The starting design was a nanobody set against a helix-turn-helix DNA binding domain protein. All structures and binding effects described here came from computation, not from measurement.

Target sequence: MTTATEPKDHGVFVKTTESKRGRWLSPNGLNGLRIHALRYTEADAHRVAKSIIDDPRNRQVRGAEARPLR

Starting nanobody, numbered sequentially rather than by an antibody scheme: QVQLVESGGGLVQAGGSLTLSCVASGRTFGVRTEGWFRQAPGKEREFVAAISLIDGSTNYADSVKGRFTISRDDAKNTVYLQMNSLKPEETAVYYCAASHQVEPPTRAEEYDYWGQGTQVTVSS

Folding the sequences together gives this model.
Amino acid sequence: MTTATEPKDHGVFVKTTESKRGRWLSPNGLNGLRIHALRYTEADAHRVAKSIIDDPRNRQVRGAEARPLR
Amino acid sequence: QVQLVESGGGLVQAGGSLTLSCVASGRTFGVRTEGWFRQAPGKEREFVAAISLIDGSTNYADSVKGRFTISRDDAKNTVYLQMNSLKPEETAVYYCAASHQVEPPTRAEEYDYWGQGTQVTVSS
Repeated sequence: MTTATEPKDHGVFVKTTESKRGRWLSPNGLNGLRIHALRYTEADAHRVAKSIIDDPRNRQVRGAEARPLR
Repeated sequence: QVQLVESGGGLVQAGGSLTLSCVASGRTFGVRTEGWFRQAPGKEREFVAAISLIDGSTNYADSVKGRFTISRDDAKNTVYLQMNSLKPEETAVYYCAASHQVEPPTRAEEYDYWGQGTQVTVSS
């Protein structure tokens, strides 16, 4: 049995045309409160952020990035 | 806030084929994995297959490998389960499920949203 997996200590922060300061990717969409952010490993948060930027259906997205939650 | 609707269930004879569909709607922005579970009467819900919506990677239960194929159509927000060479013991309610996790989980408690289920009956 391996030891620990990577900690889920990152979220994905998304800036849109309607929210220039950005909000956290959360279960119900985007939310300003960090406590509601979906938790990912650092590597997964980067992959999710890239998938959000690369999806042409996300017309209002101006940026997405992985950020530490702590 | 995410609704999942399954379709395509029905009665099929053993050895036959059936395709299930799962249409996702609502606030799907954070959904990163979709999968299928099934539950036969008197049994626990069991994992069947899952697909990552990020990179298309798949995970299958050993009992269905080589016979079932999971796929997706992003434009329609639809995931499909092609089931070939069906066996009577695969009679069950099949549930679509969705998760925020990137790597397709195999445990039901890792899935955040569930459909109502569609009945598949395989007659001998």

In the binder's CDR1 loop, Phe29 lay against target Val14, Leu25, Leu30, Ile52, Asn58 and Val61, while Arg27 hydrogen-bonded to the backbone of target Asn28. Arg32 of CDR1 and Ile54 of CDR2 met a target helix at Val48. In CDR3, His100 and Val102 flanked target Tyr40, Glu103 formed a salt bridge with target Arg47, and Tyr113 bonded to the backbone of target Pro27. Framework residues Asp74 and Asn77 hydrogen-bonded to target Arg57.

This design was the first baseline. Each round's changes were carried forward only if they improved on the baseline.

## Round 1: positions 100 and 101

The binder with histidine 100 to glutamine and glutamine 101 to tryptophan was predicted to underperform the baseline. His100 had rested on target Pro27 and Leu38 and made a backbone hydrogen bond to Tyr40, whereas Gln101 only grazed target Lys8. The variant could not be placed reliably, so losing the ring and adding bulk both remained possible causes.

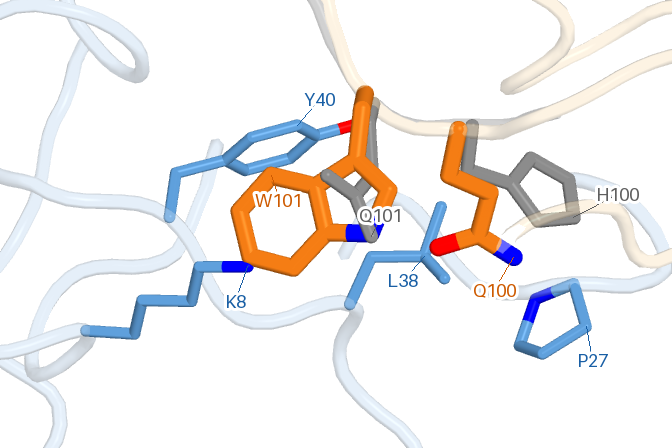
Histidine 100 to glutamine and glutamine 101 to tryptophan are overlaid on the earlier pose near target Lys8, Pro27, Leu38 and Tyr40, with old side chains gray, new ones orange and target residues blue. Here and below, any dashes link polar atoms that lie close in one sampled model; only those that persist from model to model count as bonds in the text.

## Round 2: positions 30 and 54

Glycine 30 to alanine with isoleucine 54 to alanine left the binder about equally potent in the prediction. The new methyl at 30 settled on target Leu25, which glycine had only brushed. Ala54 gave up isoleucine's packing on target Val48 and Ser51, and binder Arg32 gained a hydrogen bond to that serine. Gains and losses may have cancelled.

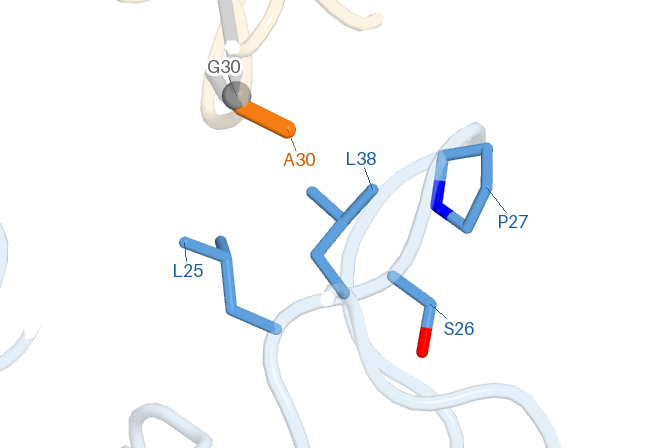
Glycine 30 to alanine is shown with target Leu25, Ser26 and Pro27.

## Round 3: positions 29 and 113

With phenylalanine 29 to proline and tyrosine 113 to tryptophan, the modelled grip loosened. The pose was too uncertain to read new contacts. Proline constrains the backbone and probably could not cover the hydrophobic patch around target Leu25, Leu30 and Ile52, though the change at 113 may also have contributed.

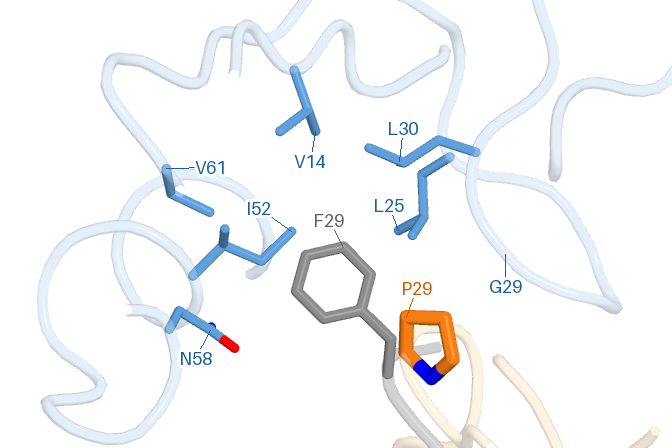
Phenylalanine 29 to proline is shown with target Leu25, Leu30 and Ile52.

## Round 4: positions 27 and 29

Arginine 27 to tyrosine with phenylalanine 29 to isoleucine produced essentially unaltered predicted binding. Tyr27 lay on target Asn28 and Gly29 without arginine's hydrogen bond. Ile29 kept only target Leu25 and Ile52, while binder Arg32 bonded to target Ser51. Phenylalanine's wider reach therefore seemed dispensable.

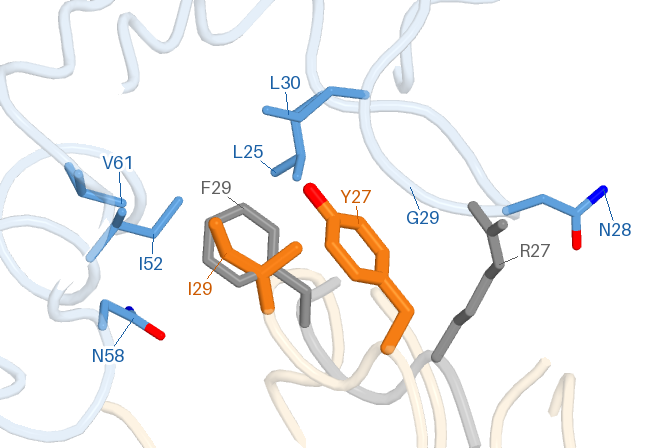
Arginine 27 to tyrosine and phenylalanine 29 to isoleucine are shown with target Leu25, Asn28 and Ile52.

## Round 5: positions 27 and 100

In the calculations, arginine 27 to threonine with histidine 100 to valine appeared to compromise binding. No dependable pose emerged. Since Arg27 had just proved replaceable, suspicion fell on losing His100, whose flat ring may suit target Pro27 and Leu38 better than a short branched chain.

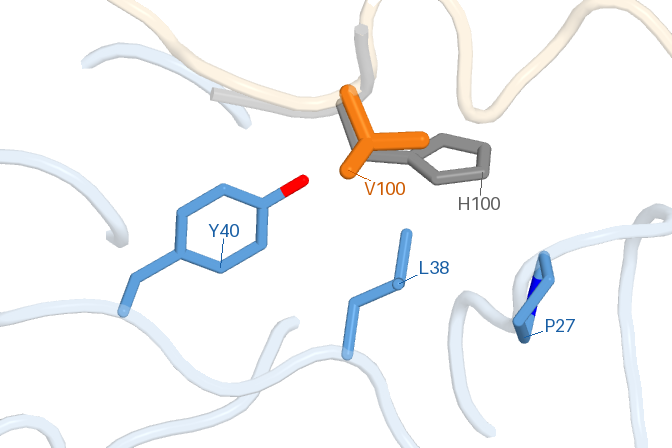
Histidine 100 to valine is shown with target Pro27, Leu38 and Tyr40.

## Round 6: positions 32 and 55

The binder with arginine 32 to phenylalanine and aspartate 55 to glutamate was predicted to roughly match the baseline. Phe32 kept target Val48 and added Leu25. The longer Glu55 formed a salt bridge with target Arg47 but also approached the like-charged Asp44. That repulsion, and binder Arg27 losing its hydrogen bond, may have offset the gains.

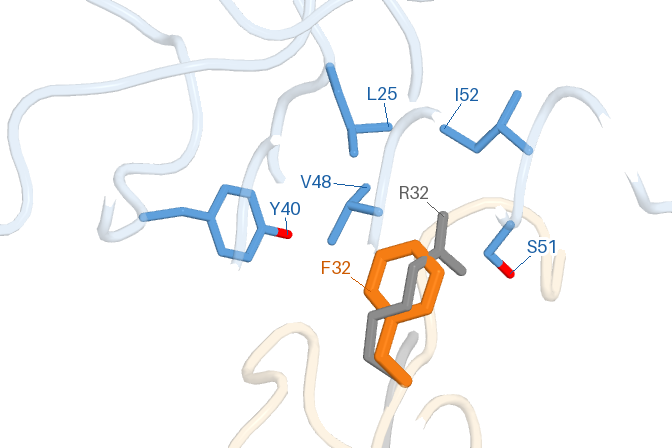
Arginine 32 to phenylalanine is shown with target Leu25, Tyr40 and Val48.

## Round 7: positions 29 and 103

Phenylalanine 29 to tyrosine with glutamate 103 to phenylalanine rendered the binder less potent in the prediction. Its placement became uncertain. Tyrosine brought a hydroxyl to a residue that had occupied a largely hydrophobic site, and Phe103 could not pair with target Arg47 by charge. Either might have been responsible.

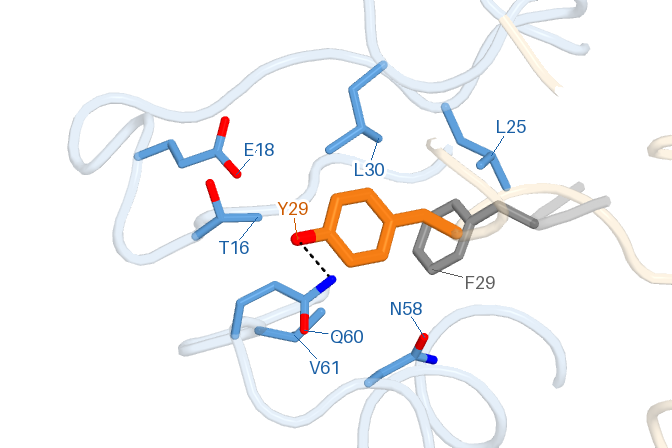
Phenylalanine 29 to tyrosine is shown with target Leu25, Leu30, Asn58 and Val61.

## Round 8: positions 54 and 102

With isoleucine 54 to alanine and valine 102 to histidine, the computed grip loosened. No pose could be trusted. Ala54 had been tolerated in round 2, which pointed toward position 102. Valine had nestled against target Tyr40 and Asp44, where a larger, polar ring may not have fitted.

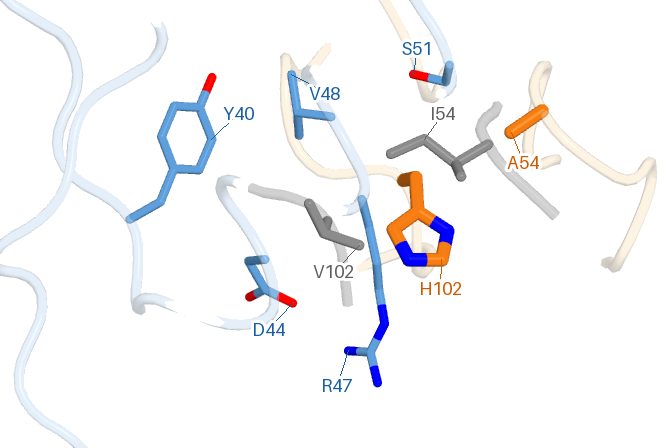
Isoleucine 54 to alanine and valine 102 to histidine are shown with target Tyr40, Asp44 and Val48.

## Round 9: positions 54 and 113

Isoleucine 54 to leucine with tyrosine 113 to isoleucine produced little change in expected binding. Leu54 traded target Val48 and Ser51 for Arg47, and Ile113 made no lasting contact. Binder Glu103 lost both its salt bridge and its unfavorable closeness to target Asp44. Neither that bridge nor Tyr113's hydrogen bond looked essential.

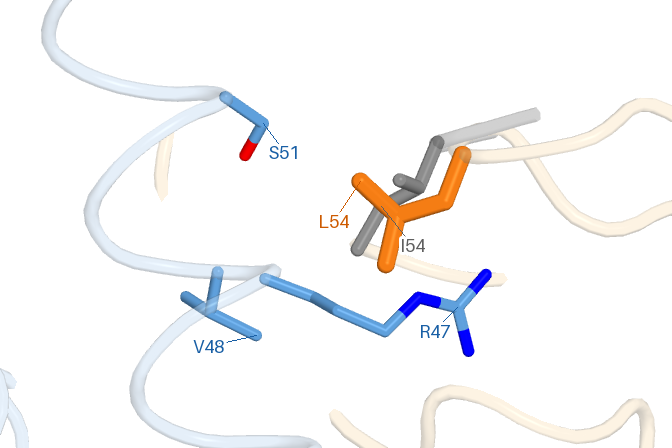
Isoleucine 54 to leucine is shown with target Arg47, Val48 and Ser51.

## Round 10: positions 55 and 102

As modelled, aspartate 55 to glutamate with valine 102 to leucine appeared to weaken binding. The complex had no well-defined arrangement. Glu55 had been tolerated in round 6, so position 102 was again the likelier cause. Leucine is hydrophobic like valine, suggesting that size or shape mattered beside target Tyr40.

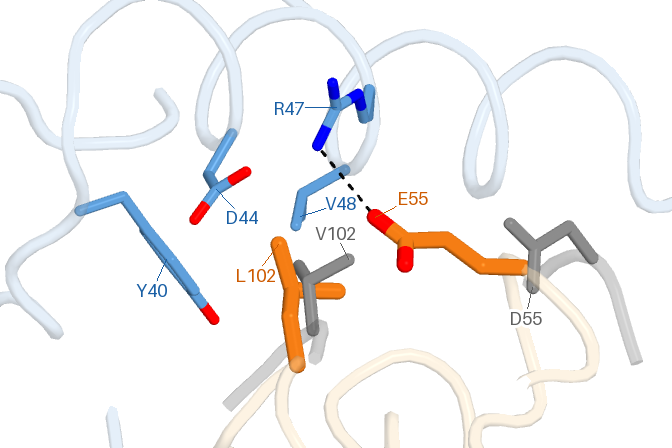
Aspartate 55 to glutamate and valine 102 to leucine are shown with target Tyr40, Asp44 and Arg47.

## Round 11: positions 102 and 103

The binder with valine 102 to tyrosine and glutamate 103 to tyrosine was predicted to fall short of the baseline. Its new contacts could not be established. Adjacent aromatic rings replaced a compact side chain and a charge, and plausibly crowded the target around Tyr40, Asp44 and Arg47.

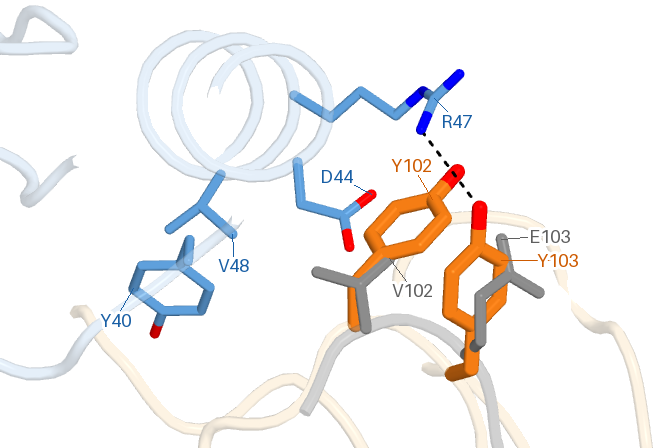
Valine 102 to tyrosine and glutamate 103 to tyrosine are shown with target Tyr40, Asp44 and Arg47.

## Round 12: positions 29 and 101

Phenylalanine 29 to leucine with glutamine 101 to glycine left predicted potency about level. Leu29 held target Leu25, Leu30 and Ile52, apparently enough of the patch, and Gly101 gave up only a marginal contact. Binder Arg32 bonded to target Ser51, while framework Arg72 approached the like-charged target Arg57.

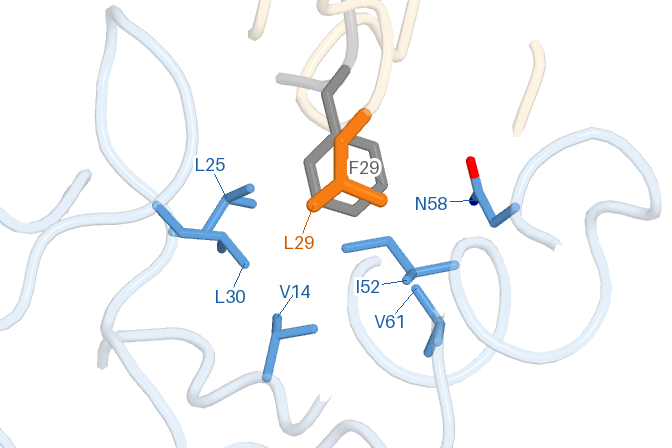
Phenylalanine 29 to leucine is shown with target Leu25, Leu30 and Ile52.

## Round 13: positions 30 and 54

With glycine 30 to glutamate and isoleucine 54 to tryptophan, the predicted grip slackened. The variant found no convincing pose. A charge near target Leu25 could have been costly, as could a bulky ring where isoleucine had met the helix at target Val48 and Ser51.

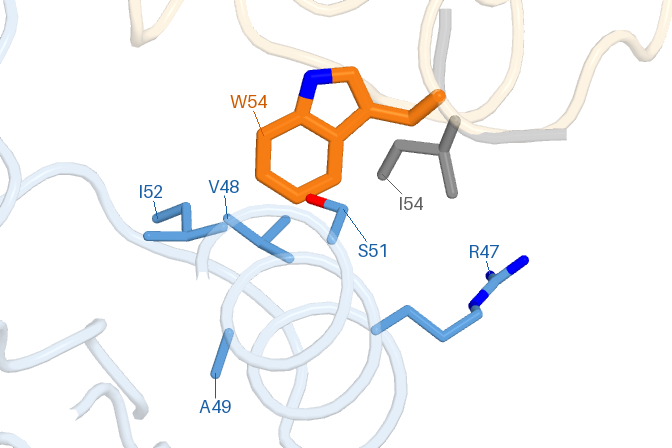
Isoleucine 54 to tryptophan is overlaid on the earlier pose beside target Arg47, Val48 and Ser51.

## Round 14: positions 102 and 113

Valine 102 to isoleucine with tyrosine 113 to leucine produced weaker computed binding. The pose was again unresolved. Tyr113 had been expendable in round 9, so even one extra carbon at 102 may have been too much against target Tyr40 and Asp44.

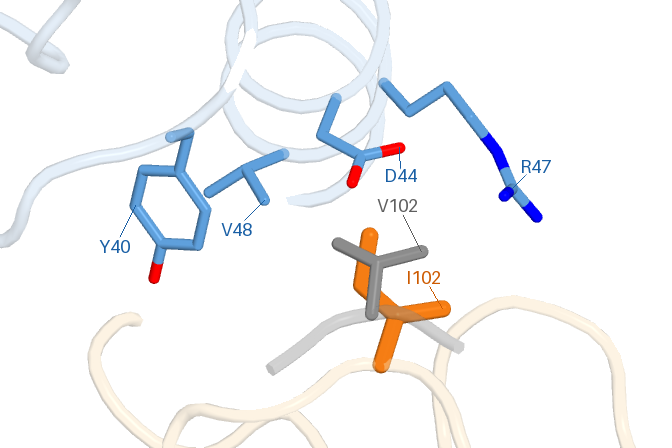
Valine 102 to isoleucine is shown with target Tyr40 and Asp44.

## Round 15: positions 30 and 54

In the calculations, glycine 30 to serine with isoleucine 54 to valine appeared to boost binding greatly. Ser30 rested on target Leu25, as alanine had, but also hydrogen-bonded to the backbone of target Ser26. Val54 shifted from target Val48 and Ser51 to Arg47, and binder Arg72 neared target Arg57. The new hydrogen bond offered an attractive explanation, though neither change was tested alone. This variant became the baseline.

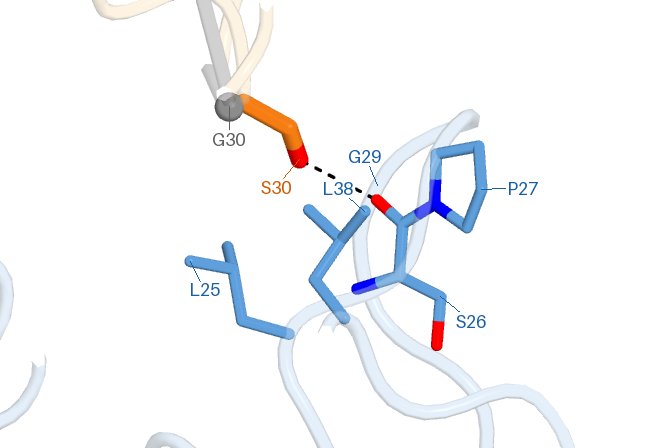
Glycine 30 to serine is shown with target Leu25, Ser26 and Pro27.

## Round 16: positions 27 and 54

The binder with arginine 27 to proline and valine 54 to proline was predicted to underperform the new baseline by a wide margin. Pro27 still touched target Asn28 but lost the hydrogen bond, and Pro54 still met target Arg47. Binder Ser30 and Arg32 even gained contacts, so the contacts explained the drop poorly. The prolines may have strained their loops.

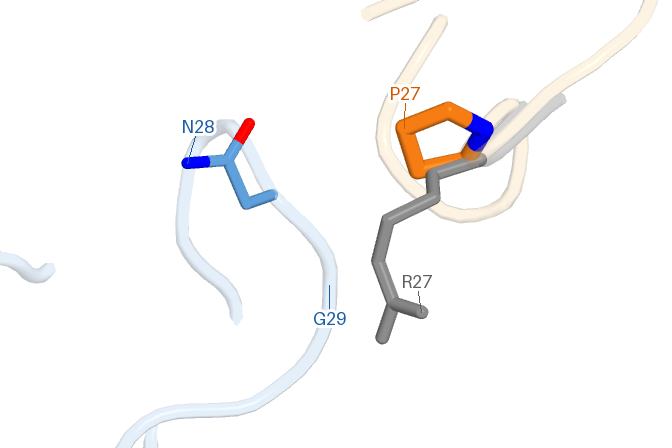
Arginine 27 to proline is shown with target Asn28 and Gly29.

## Round 17: positions 29 and 32

Phenylalanine 29 to leucine with arginine 32 to methionine made the binder more potent in the prediction. Leu29 kept target Leu25, Leu30 and Ile52, all that phenylalanine touched in this baseline. Met32 kept target Val48, perhaps suiting it better without a charge.

Elsewhere, binder Ser30 added a hydrogen bond to the backbone of target Pro27, and Val54 reached target Ser51. Binder Asn77 regained its bond to target Arg57, while Arg72 withdrew from that like charge. Both changes were carried forward.

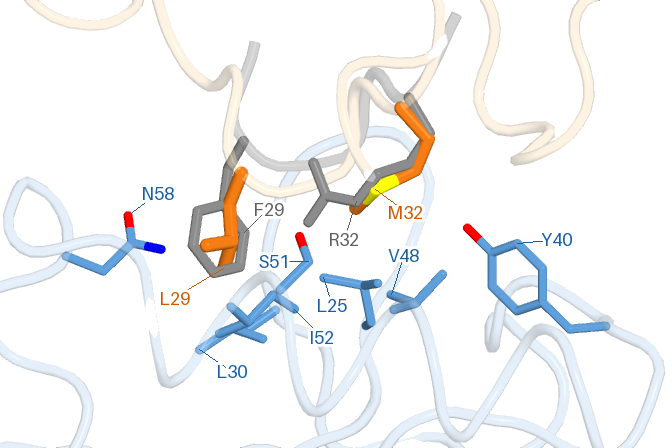
Phenylalanine 29 to leucine and arginine 32 to methionine are shown with target Leu25, Leu30, Val48 and Ile52.

## Round 18: positions 30 and 55

With serine 30 to asparagine and aspartate 55 to threonine, the modelled grip tightened. Asn30 preserved serine's packing on target Leu25 and its bonds to the Ser26 and Pro27 backbone. Thr55 skimmed target Arg47, where aspartate had made no stable contact, and binder Arg27 stopped packing on target Asn28. These small shifts did not clearly explain the gain. The variant became the baseline.

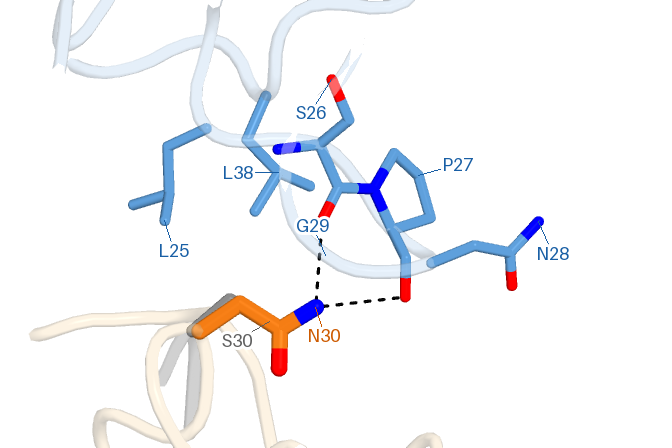
Serine 30 to asparagine is shown with target Leu25, Ser26 and Pro27.

## Round 19: positions 29 and 30

Leucine 29 to phenylalanine with asparagine 30 to serine produced weaker predicted binding. Phe29 extended to target Asn58 and Val61, and Ser30 made the same contacts as asparagine, so lost contacts could not account for the result. Leucine, asparagine or both presumably fitted better, and both were retained.

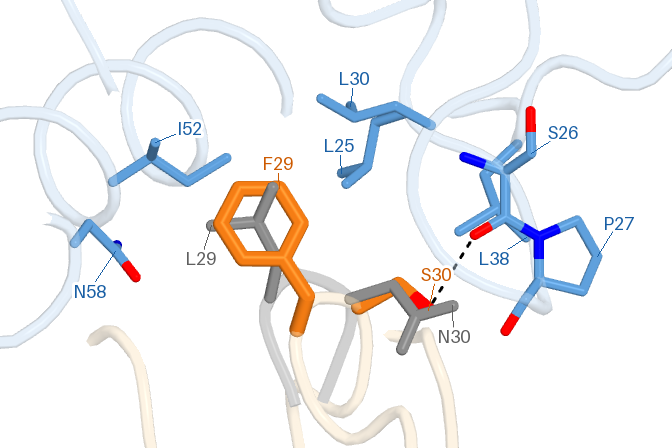
Leucine 29 to phenylalanine and asparagine 30 to serine are shown with target Leu25, Ser26, Pro27 and Ile52.

## What the predictions favored

The best design came from round 18 and carried Leu29, Asn30, Met32, Val54 and Thr55. It had a confidently modelled interface and was predicted to bind far better than the start.

Final sequence: QVQLVESGGGLVQAGGSLTLSCVASGRTLNVMTEGWFRQAPGKEREFVAAISLVTGSTNYADSVKGRFTISRDDAKNTVYLQMNSLKPEETAVYYCAASHQVEPPTRAEEYDYWGQGTQVTVSS

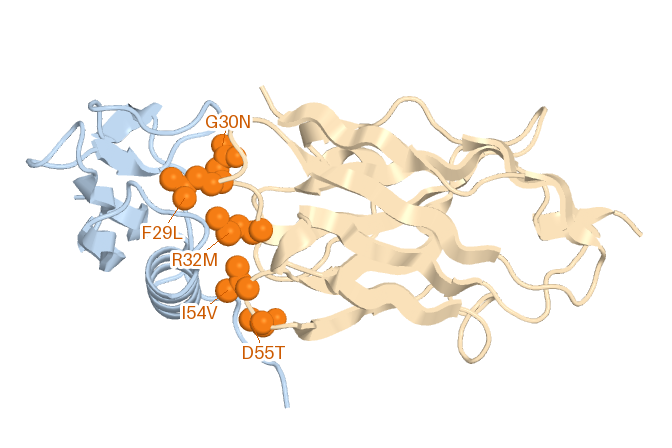
The whole final complex is shown with the target pale blue, the binder pale orange and the side chains that differ from the start as orange spheres.

Because changes came in pairs, the preferences at single positions remained inferences. In CDR1, the predictions favored leucine at 29 against target Leu25, Leu30 and Ile52, and a small, neutral hydrogen-bonding residue at 30 to engage the backbone of target Ser26 and Pro27. Along the target helix, they favored methionine at 32 on Val48 and compact valine at 54 against Arg47, Val48 and Ser51, with threonine at 55 on the periphery.

They also favored keeping the binder's His100 and Val102 around target Tyr40, since every variant replacing either fared worse, including those only slightly larger at 102. Framework Asp74 and Asn77, never varied, held target Arg57 in the final model. The salt bridge from binder Glu103, absent by the end, seemed optional.

The predictions disfavored variants with proline in CDR1 or CDR2, tyrosine at 29, glutamate at 30, or large rings at 54 and 101 to 103. Overall, this target appeared to reward well-fitted hydrophobic side chains and hydrogen bonds to its backbone more than added bulk or charge.